Computed sequence variants of a minibinder against a VRR-NUC domain protein

The target is a VRR-NUC domain-containing protein from Bacteroidales, and the sequence used here may be a single domain of it.

Target sequence: MAFAESFTQQSCVTWFNTKYPSLNGMLFAVPNDGKRTMKMIRTNTGYKTICVGGSRKKAEGLVAGVSDLILLVPRGRFGSLCIEIKTKTGRQSPCQKEWQKKTEIAGNKYVICRDIETFIEEVENYLGKCE

The binding site lies mainly on the target's N-terminal helix, where Phe3, Ala4, Phe7, Ser11, Thr14, Trp15 and Thr18 form a largely apolar strip with some polar edges. A second helix adds Ile116, Glu117 and Ile120, and a nearby loop adds Lys88. The site therefore offers exposed aromatic rings, an acidic patch around Glu117 and a basic residue at one end.

The binder is a 94-residue minibinder with three helices.

Starting binder sequence: SEEEARELEEPIESTIRAFERRFGPAGDGRGYVSILIQLADILEEFVEELDDDDDDEDDEEERRILERYIEYLKEKIKEEKEEVRREEERRRRR

Predicted complex (target, then binder):
Amino acid sequence: MAFAESFTQQSCVTWFNTKYPSLNGMLFAVPNDGKRTMKMIRTNTGYKTICVGGSRKKAEGLVAGVSDLILLVPRGRFGSLCIEIKTKTGRQSPCQKEWQKKTEIAGNKYVICRDIETFIEEVENYLGKCE
Amino acid sequence: SEEEARELEEPIESTIRAFERRFGPAGDGRGYVSILIQLADILEEFVEELDDDDDDEDDEEERRILERYIEYLKEKIKEEKEEVRREEERRRRR
Repeated sequence: MAFAESFTQQSCVTWFNTKYPSLNGMLFAVPNDGKRTMKMIRTNTGYKTICVGGSRKKAEGLVAGVSDLILLVPRGRFGSLCIEIKTKTGRQSPCQKEWQKKTEIAGNKYVICRDIETFIEEVENYLGKCE
Repeated sequence: SEEEARELEEPIESTIRAFERRFGPAGDGRGYVSILIQLADILEEFVEELDDDDDDEDDEEERRILERYIEYLKEKIKEEKEEVRREEERRRRR
């Protein structure tokens, strides 16, 4: 997914920050892994192996399958709203399904948004609910 | 392909419709102008990424689609700025 998910996610964030300026910073993206491999690079006398990011980021706490966005504002019985952005045909990976189960057990709400209208509805419902 | 074109066009069109419904009738027009400008900026960034990716003719179709929406948004921004100006003039005459 290059364009559709990224564009939808950016549009959702733009809408949120415009609509809820007092909550700026409380809706944030969780970065995906960058490219993380051991690389062999050629030098004058041969080559050497360098570590490019991946295992270090896991040791720093990166978790596979975390939702694309988190709205860290408690509402009712939920500690946060976790939002996965997907195209109309996109599927959760196994890691995403596992993380969804864990975060729901931990007391968060998890939603999949396949377009910006669904994102807007889910956020408005979440923030407007008394319980 | 047509599938790739729909994957590009559909989220853009959905977002334009959503912003229009939510901001178009929503009172003063400065917020609407602002969000339209931000949307155009998002699309322009994607065009710049296509230039860096150096794929050939597939990039050209994607670029044309994105530029069409950017042009649409720029025209819409122009129209909405004029409406804001007219509203400000009406308020001064009260």

In the starting model, binder helix 1 lies along both target helices. Its Leu8, Pro11, Ile12, Thr15 and Phe19 meet apolar target residues, while Glu10 pairs with target Lys88 and Arg22 with target Glu117 and Glu124. Binder helix 2 covers target Phe7 with Leu39, Ile42, Leu43 and Phe46, and places Ile35 and Gln38 near target Thr14. Helix 3 contributes Leu66, against target Phe3.

Structures and outcomes alike are computed, not measured: each gain or loss in predicted binding is a structure prediction model's own rating of the modelled interface. Whether any of these designs binds in reality is unknown. Each candidate is compared with the baseline, the best design so far.

The first candidate carries Glu7→Lys, Glu10→Trp and Gln38→Leu. In the baseline, Glu7 lightly touches target Ala4, Glu10 forms a salt bridge with target Lys88, and Gln38 rests against target Thr14. The candidate comes out level with the baseline in the prediction, so the baseline stands. Trp10 now lies against Lys88, and Leu38 keeps the Thr14 contact. Perhaps contact with the lysine's aliphatic chain offsets the lost charge pair, but the mutations are not separated.

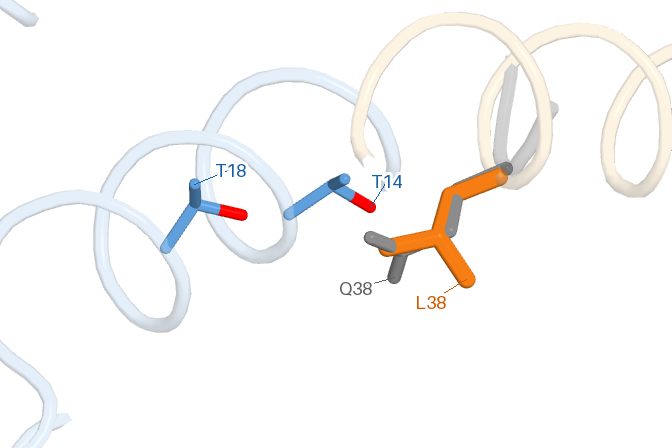
Close-up of Gln38→Leu, with the old side chain in gray, the new one in orange and target residues Thr14 and Thr18 in blue. The close-ups each come from a single predicted structure, whose polar contacts are dashed; only those that persist from model to model count as bonds in the text.

The next candidate has one mutation, Thr15→Val, in the middle of helix 1. Thr15 sits against target Phe7, Ser11 and Ile116. In the prediction this candidate comes out ahead, and Val15 joins the baseline. The valine touches the same three residues, while neighboring Pro11 loses its contact with Phe7. A likely reason is that an apolar side chain suits a position beside Phe7 and Ile116 better than a hydroxyl group does.

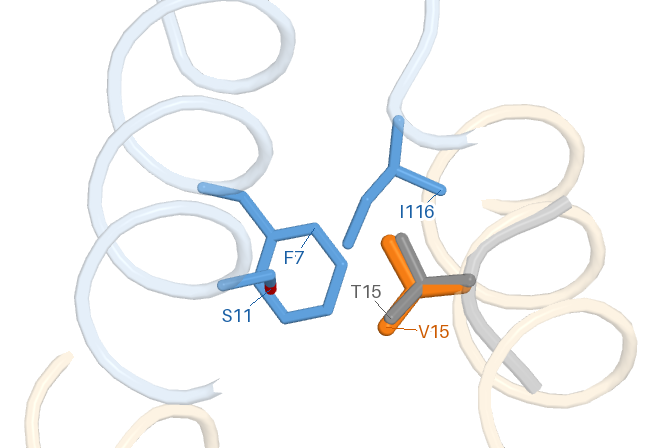
Close-up of Thr15→Val with target residues Phe7, Ser11 and Ile116.

Arg21→Val tests the charged edge of helix 1, where Arg21 forms a salt bridge with target Glu117. The prediction puts the candidate level with the baseline, which is kept. Val21 has no lasting contact with the target, so the salt bridge is lost without a visible penalty. Arg22, which also pairs with Glu117 in the starting model, may make Arg21 partly redundant.

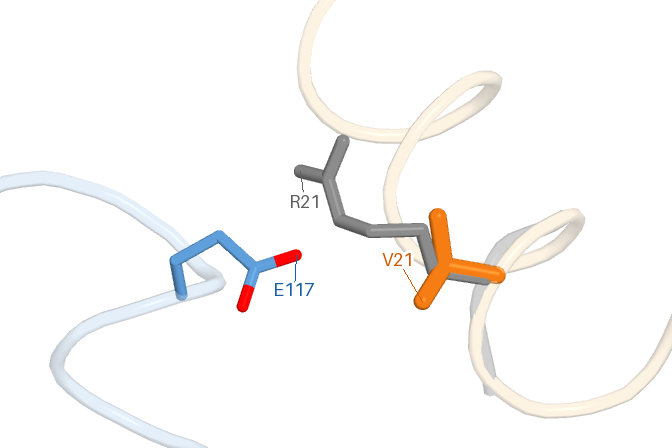
Close-up of Arg21→Val with target residue Glu117.

Ile35→Ala shortens a side chain on helix 2 that rests against target Thr14, Trp15 and Thr18. The smaller residue comes out ahead in the prediction and is carried forward. Ala35 touches Thr14 and Thr18 only lightly, yet Phe19 on helix 1 gains contact with Thr14, while Phe46 loses contact with Ser6. The gain may come from relieving crowding, leaving room for Phe19 to settle.

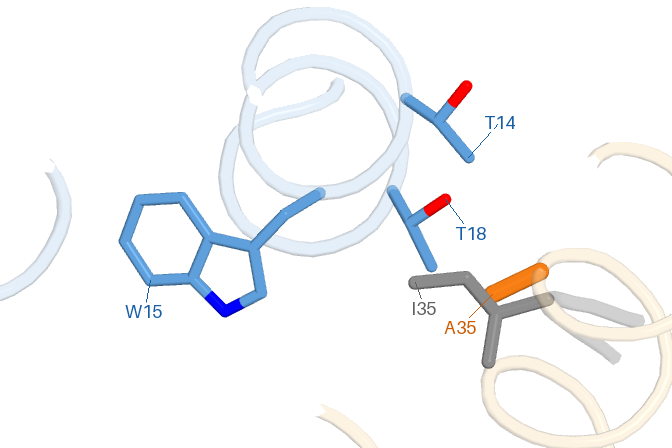
Close-up of Ile35→Ala with target residues Thr14, Trp15 and Thr18.

Val15→Leu returns to the center of helix 1, where Val15 lies against target Phe7, Ser11 and Ile116. This candidate falls far behind in the prediction, and Val15 stays. The model does not place Leu15 with confidence, so no contacts can be read from it. The added bulk is probably too much for this position, even though leucine is just as apolar as valine.

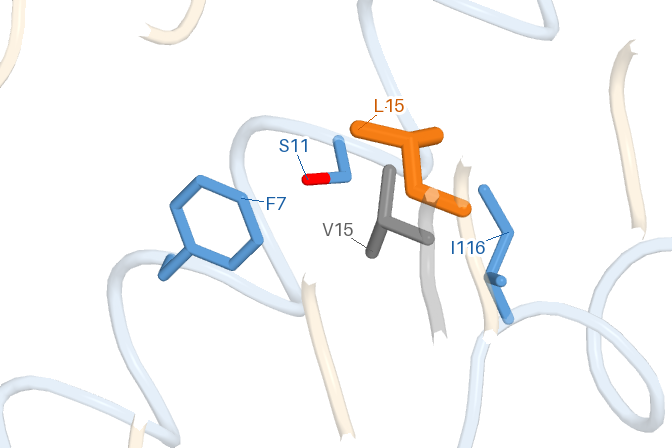
Close-up of Val15→Leu with target residues Phe7, Ser11 and Ile116.

Ser14→Gln lengthens a polar side chain at the edge of helix 1, where Ser14 makes slight contact with target Ile116. Baseline and candidate come out level in the prediction, and the baseline is unchanged. Gln14 grazes Asp115 as well as Ile116, but neither contact is substantial. The position seems peripheral enough to accept either polar residue.

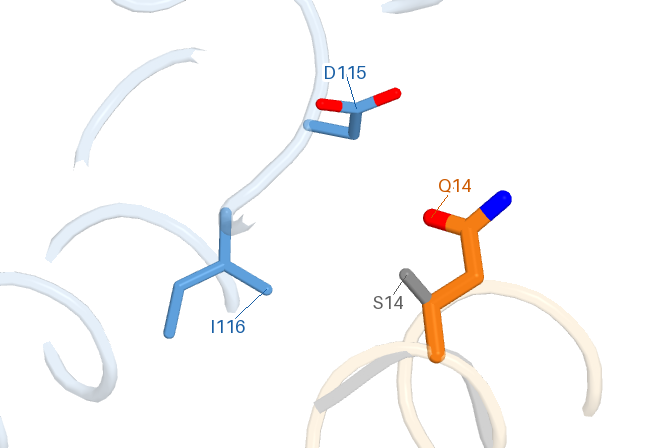
Close-up of Ser14→Gln with target residues Asp115 and Ile116.

Another candidate combines Arg22→Lys, Gly31→Tyr and Leu43→Ile. Arg22 forms salt bridges with target Glu117, Glu121 and Glu124, lies against Ile120, and hydrogen-bonds to target Lys19 through its own backbone. Gly31 lightly touches Thr18, and Leu43 meets Phe3 and Phe7. The candidate comes out far behind in the prediction and is dropped. Lys22 keeps Ile120 but pairs only with Glu124, Tyr31 lies against Thr18, and Ile43 loses Phe3. Weaker charge pairing may contribute, though the three mutations cannot be told apart.

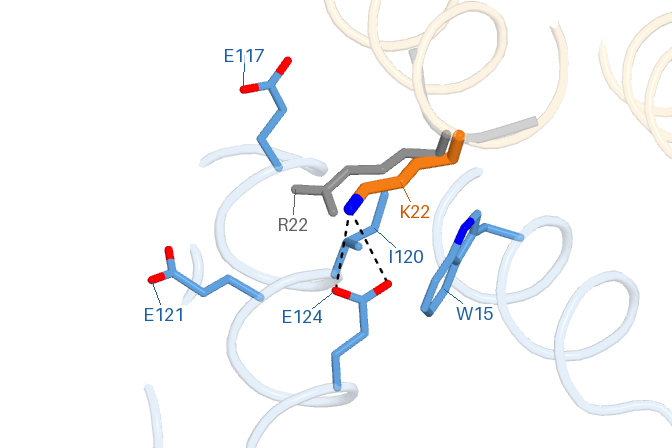
Close-up of Arg22→Lys with target residues Trp15, Glu117, Ile120, Glu121 and Glu124.

Glu7→His, Ile42→Gly and Phe46→Gln are tried together. Glu7 lightly touches target Phe3 and Ala4, Ile42 covers Phe7 and Gln10, and Phe46 lies against Phe3 and Phe7. Far behind is where this candidate comes out in the prediction, so the baseline holds. His7 has no stable target contact, Gly42 only grazes Gln10, and Gln46 hydrogen-bonds to Gln10. Leu8, Pro11 and Ile12 all lose Phe3. Losing apolar cover over the two phenylalanines is the probable cause, with no single mutation to blame.

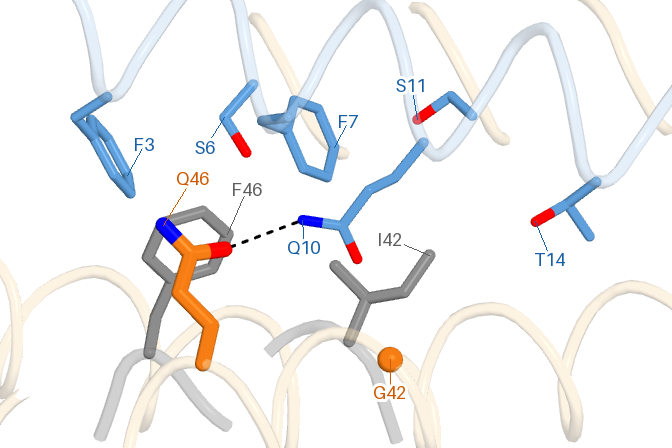
Close-up of Phe46→Gln and Ile42→Gly with target residues Phe3, Ser6, Phe7, Gln10, Ser11 and Thr14.

Val15→Ile, Gln38→Met and Ile42→Phe enlarge or alter three side chains at once. Val15 lies against target Phe7, Ser11 and Ile116, Gln38 against Thr14, and Ile42 against Phe7 and Gln10. The prediction places the candidate far behind, and none of the three is kept. All the listed contacts survive, and Ile15 adds Thr8, but Pro11 loses Phe3 and Ala18 loses Glu117. Extra volume may push helix 1 out of its preferred fit; which residue is responsible remains open.

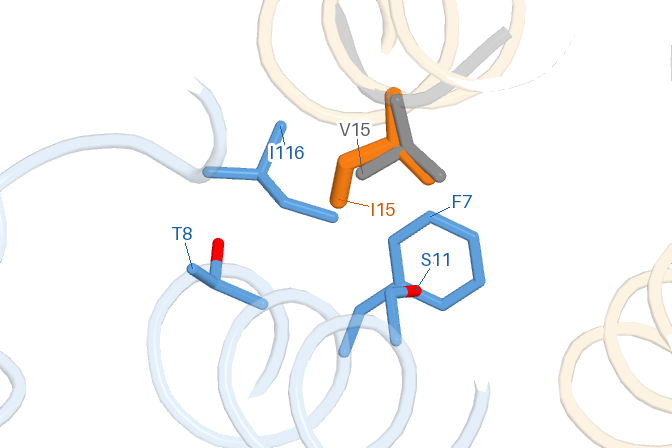
Close-up of Val15→Ile with target residues Phe7, Thr8, Ser11 and Ile116.

Phe23→Leu replaces an aromatic side chain near the end of helix 1 that rests against target Trp15, Thr18 and Lys19. The candidate comes out no better and no worse in the prediction, and Phe23 remains. Leu23 reaches the same three residues, and Ala35 settles more firmly on Thr18. An apolar side chain appears to be enough here, without a need for an aromatic ring.

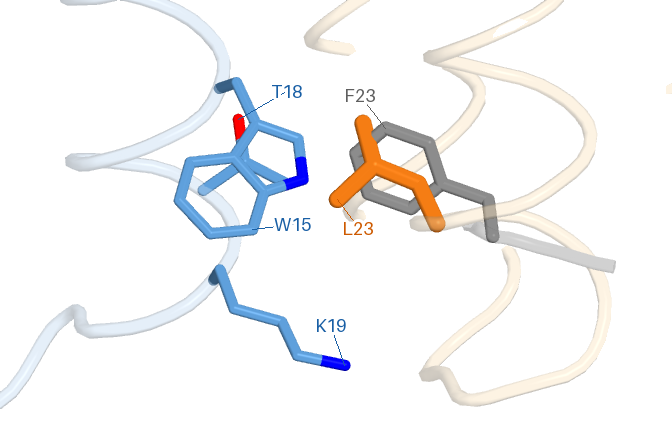
Close-up of Phe23→Leu with target residues Trp15, Thr18 and Lys19.

Pro11→Trp puts a large aromatic residue where Pro11 meets target Phe3 and Ala4. Despite its many new contacts, the candidate comes out far behind in the prediction, and Pro11 stays. Trp11 reaches Ala4, Thr8, Thr87, Arg114 and Asp115, while Ile12, Leu43 and Leu66 all lose Phe3. The large ring probably disturbs the packing around Phe3, a cost its own contacts do not repay.

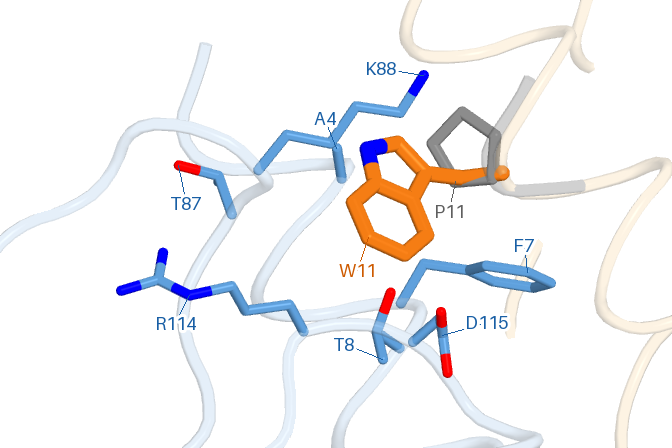
Close-up of Pro11→Trp with target residues Ala4, Phe7, Thr8, Thr87, Lys88, Arg114 and Asp115.

Ala35→His revisits helix 2, where Ala35 lightly touches target Thr14 and Thr18. The histidine comes out far behind in the prediction, and Ala35 is retained. His35 lies against Trp15, and Gln38 gains a hydrogen bond to Thr18, but Phe19 loses Thr14, Phe23 loses Thr18, and Arg22 loses its salt bridge with Glu117. The bulkier, more polar side chain likely displaces its neighbors.

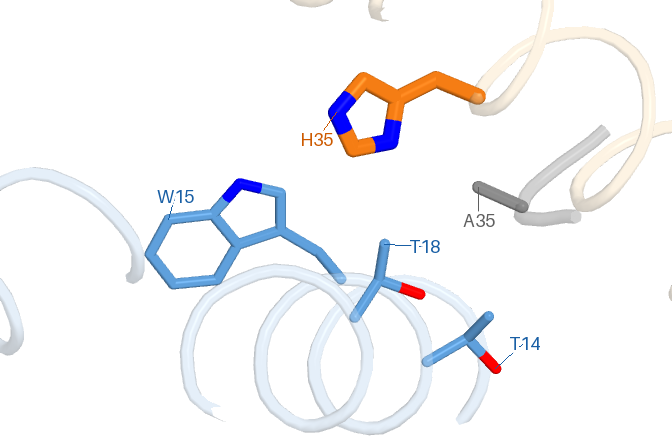
Close-up of Ala35→His with target residues Thr14, Trp15 and Thr18.

Pro11→Ile, Ile12→Thr and Ala18→Met all fall on helix 1. Pro11 meets target Phe3 and Ala4, Ile12 meets Phe3 and Phe7, and Ala18 rests against Glu117. Together they come out far behind in the prediction, leaving the baseline as it was. Ile11 gains Phe7 but loses Phe3, Thr12 keeps only Phe7, and Met18 spreads over Ile116, Glu117 and Ile120. Arg21 and Arg22 both lose their salt bridges with Glu117. Reduced apolar cover and lost charge pairing may both matter, in shares that cannot be separated.

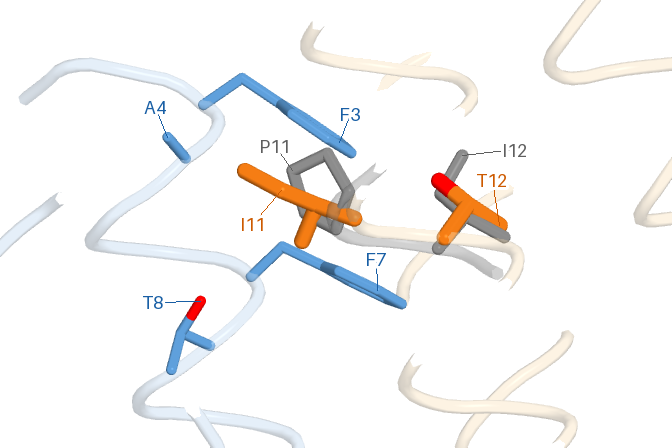
Close-up of Pro11→Ile and Ile12→Thr with target residues Phe3, Ala4, Phe7 and Thr8.

Leu39→Lys, Ile42→Val and Leu43→Val alter the core-facing side of helix 2. Leu39 covers target Phe7, Ile42 covers Phe7 and Gln10, and Leu43 covers Phe3 and Phe7. In the prediction the candidate comes out far behind and is discarded. None of the new residues is placed confidently, so their contacts are unknown. A charged lysine facing Phe7 is a plausible problem, but the valines could contribute too.

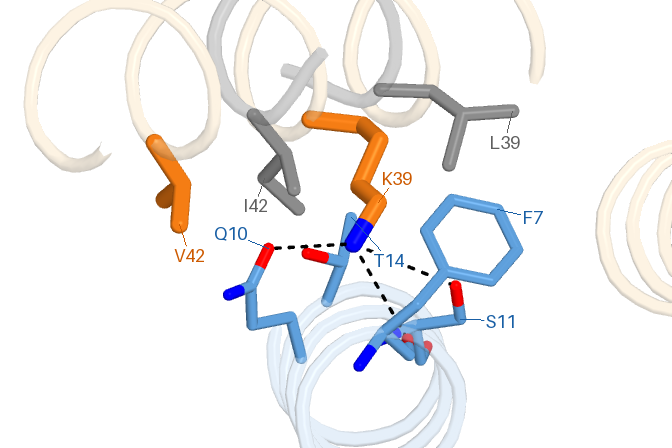
Close-up of Leu39→Lys and Ile42→Val with target residues Phe7, Gln10, Ser11 and Thr14.

Phe46→Leu isolates the aromatic residue on helix 2 that lies against target Phe3 and Phe7. Leucine comes out far behind in the prediction, so Phe46 is kept. Leu46 holds Phe3 but loses Phe7, and Leu43 loses Phe3. The smaller side chain probably cannot span both target rings.

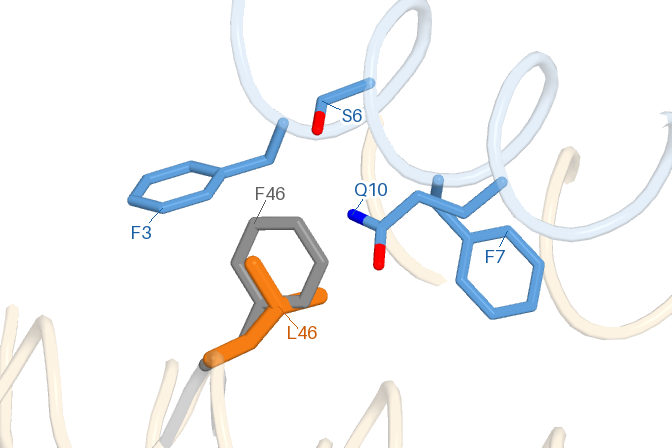
Close-up of Phe46→Leu with target residues Phe3, Ser6, Phe7 and Gln10.

Leu8→Pro, Ala18→Asn and Ala26→Pro introduce two prolines and a polar residue. Leu8 rests against target Phe3, Ala18 against Glu117, and Ala26, in the loop after helix 1, lightly touches Lys19. The candidate comes out far behind in the prediction, and the baseline continues. The model is unsure where all three new residues sit. Proline commonly disrupts helices, so Pro8 is a reasonable suspect, though not an isolated one.

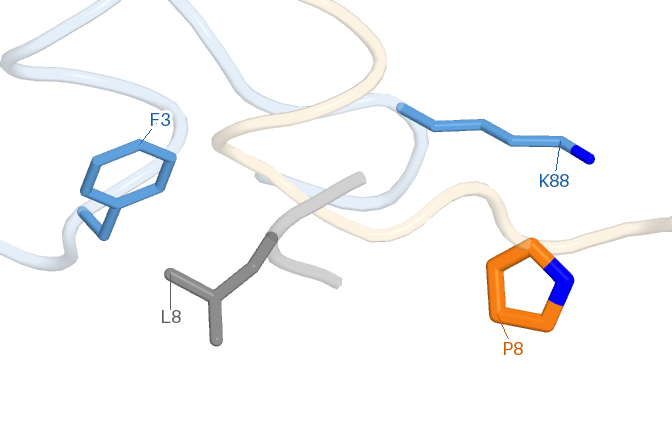
Close-up of Leu8→Pro, with the variant laid onto the earlier design's pose, and target residues Phe3 and Lys88.

Pro11→Ser, Arg22→Asp and Gly31→Ala are combined in one candidate. Pro11 meets target Phe3 and Ala4; Arg22 pairs with Glu117, Glu121 and Glu124, lies against Ile120 and bonds to Lys19 through its backbone; Gly31 grazes Thr18. The trio comes out ahead in the prediction and enters the baseline. Ser11 lightly touches Ala4, Phe7 and Thr8, Asp22 hydrogen-bonds to Trp15 and lies against it, and Ala31 still grazes Thr18. Leu39 gains Ser11, Phe46 gains Ser6 and Leu50 gains Phe3. The contacts do not explain why losing Arg22's salt bridges is tolerated, and the credit cannot be divided.

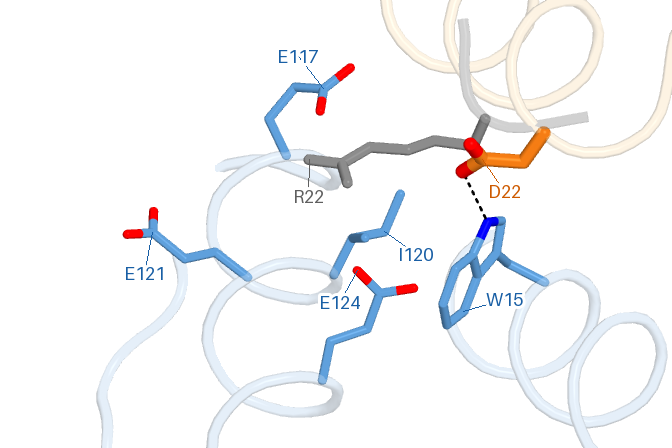
Close-up of Arg22→Asp with target residues Trp15, Glu117, Ile120, Glu121 and Glu124.

This last candidate is the overall best. It combines Thr15→Val, Ile35→Ala, Pro11→Ser, Arg22→Asp and Gly31→Ala, and comes out far ahead of the starting design in the prediction, with a confidently modelled interface.

Final binder sequence: SEEEARELEESIESVIRAFERDFGPAGDGRAYVSALIQLADILEEFVEELDDDDDDEDDEEERRILERYIEYLKEKIKEEKEEVRREEERRRRR

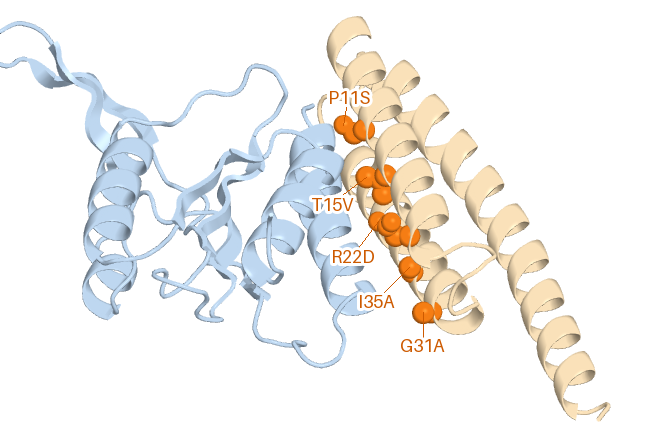
The whole final complex, with the target in pale blue, the binder in pale orange and the side chains that differ from the start shown as orange spheres.

Taken together, the predictions favor a binder that covers target Phe3 and Phe7 with apolar side chains from two helices. Phe46 is the clearest requirement, since even leucine falls far behind. Leu8, Ile12, Leu39, Ile42 and Leu43 should stay apolar, although their evidence comes only from combined mutations. Position 15 favors the compact, apolar valine: threonine is weaker and leucine much worse, with isoleucine doubtful because it was tried only in combination. Position 35, near Thr14 and Trp15, favors small alanine over isoleucine or histidine. At position 11, tryptophan should be avoided, while serine is acceptable within the best combination. Position 23 needs an apolar residue, either phenylalanine or leucine.

Charge matters less simply. Arg21 can be replaced by valine without predicted loss, at least while Arg22 is present, and aspartate at position 22 belongs to the best design, where it meets Trp15. Salt bridges to the acidic patch are thus not a reliable guide to rank. Nor is gaining contacts: the predictions disfavor bulk that disturbs the fit around Phe3, Phe7 and Thr14.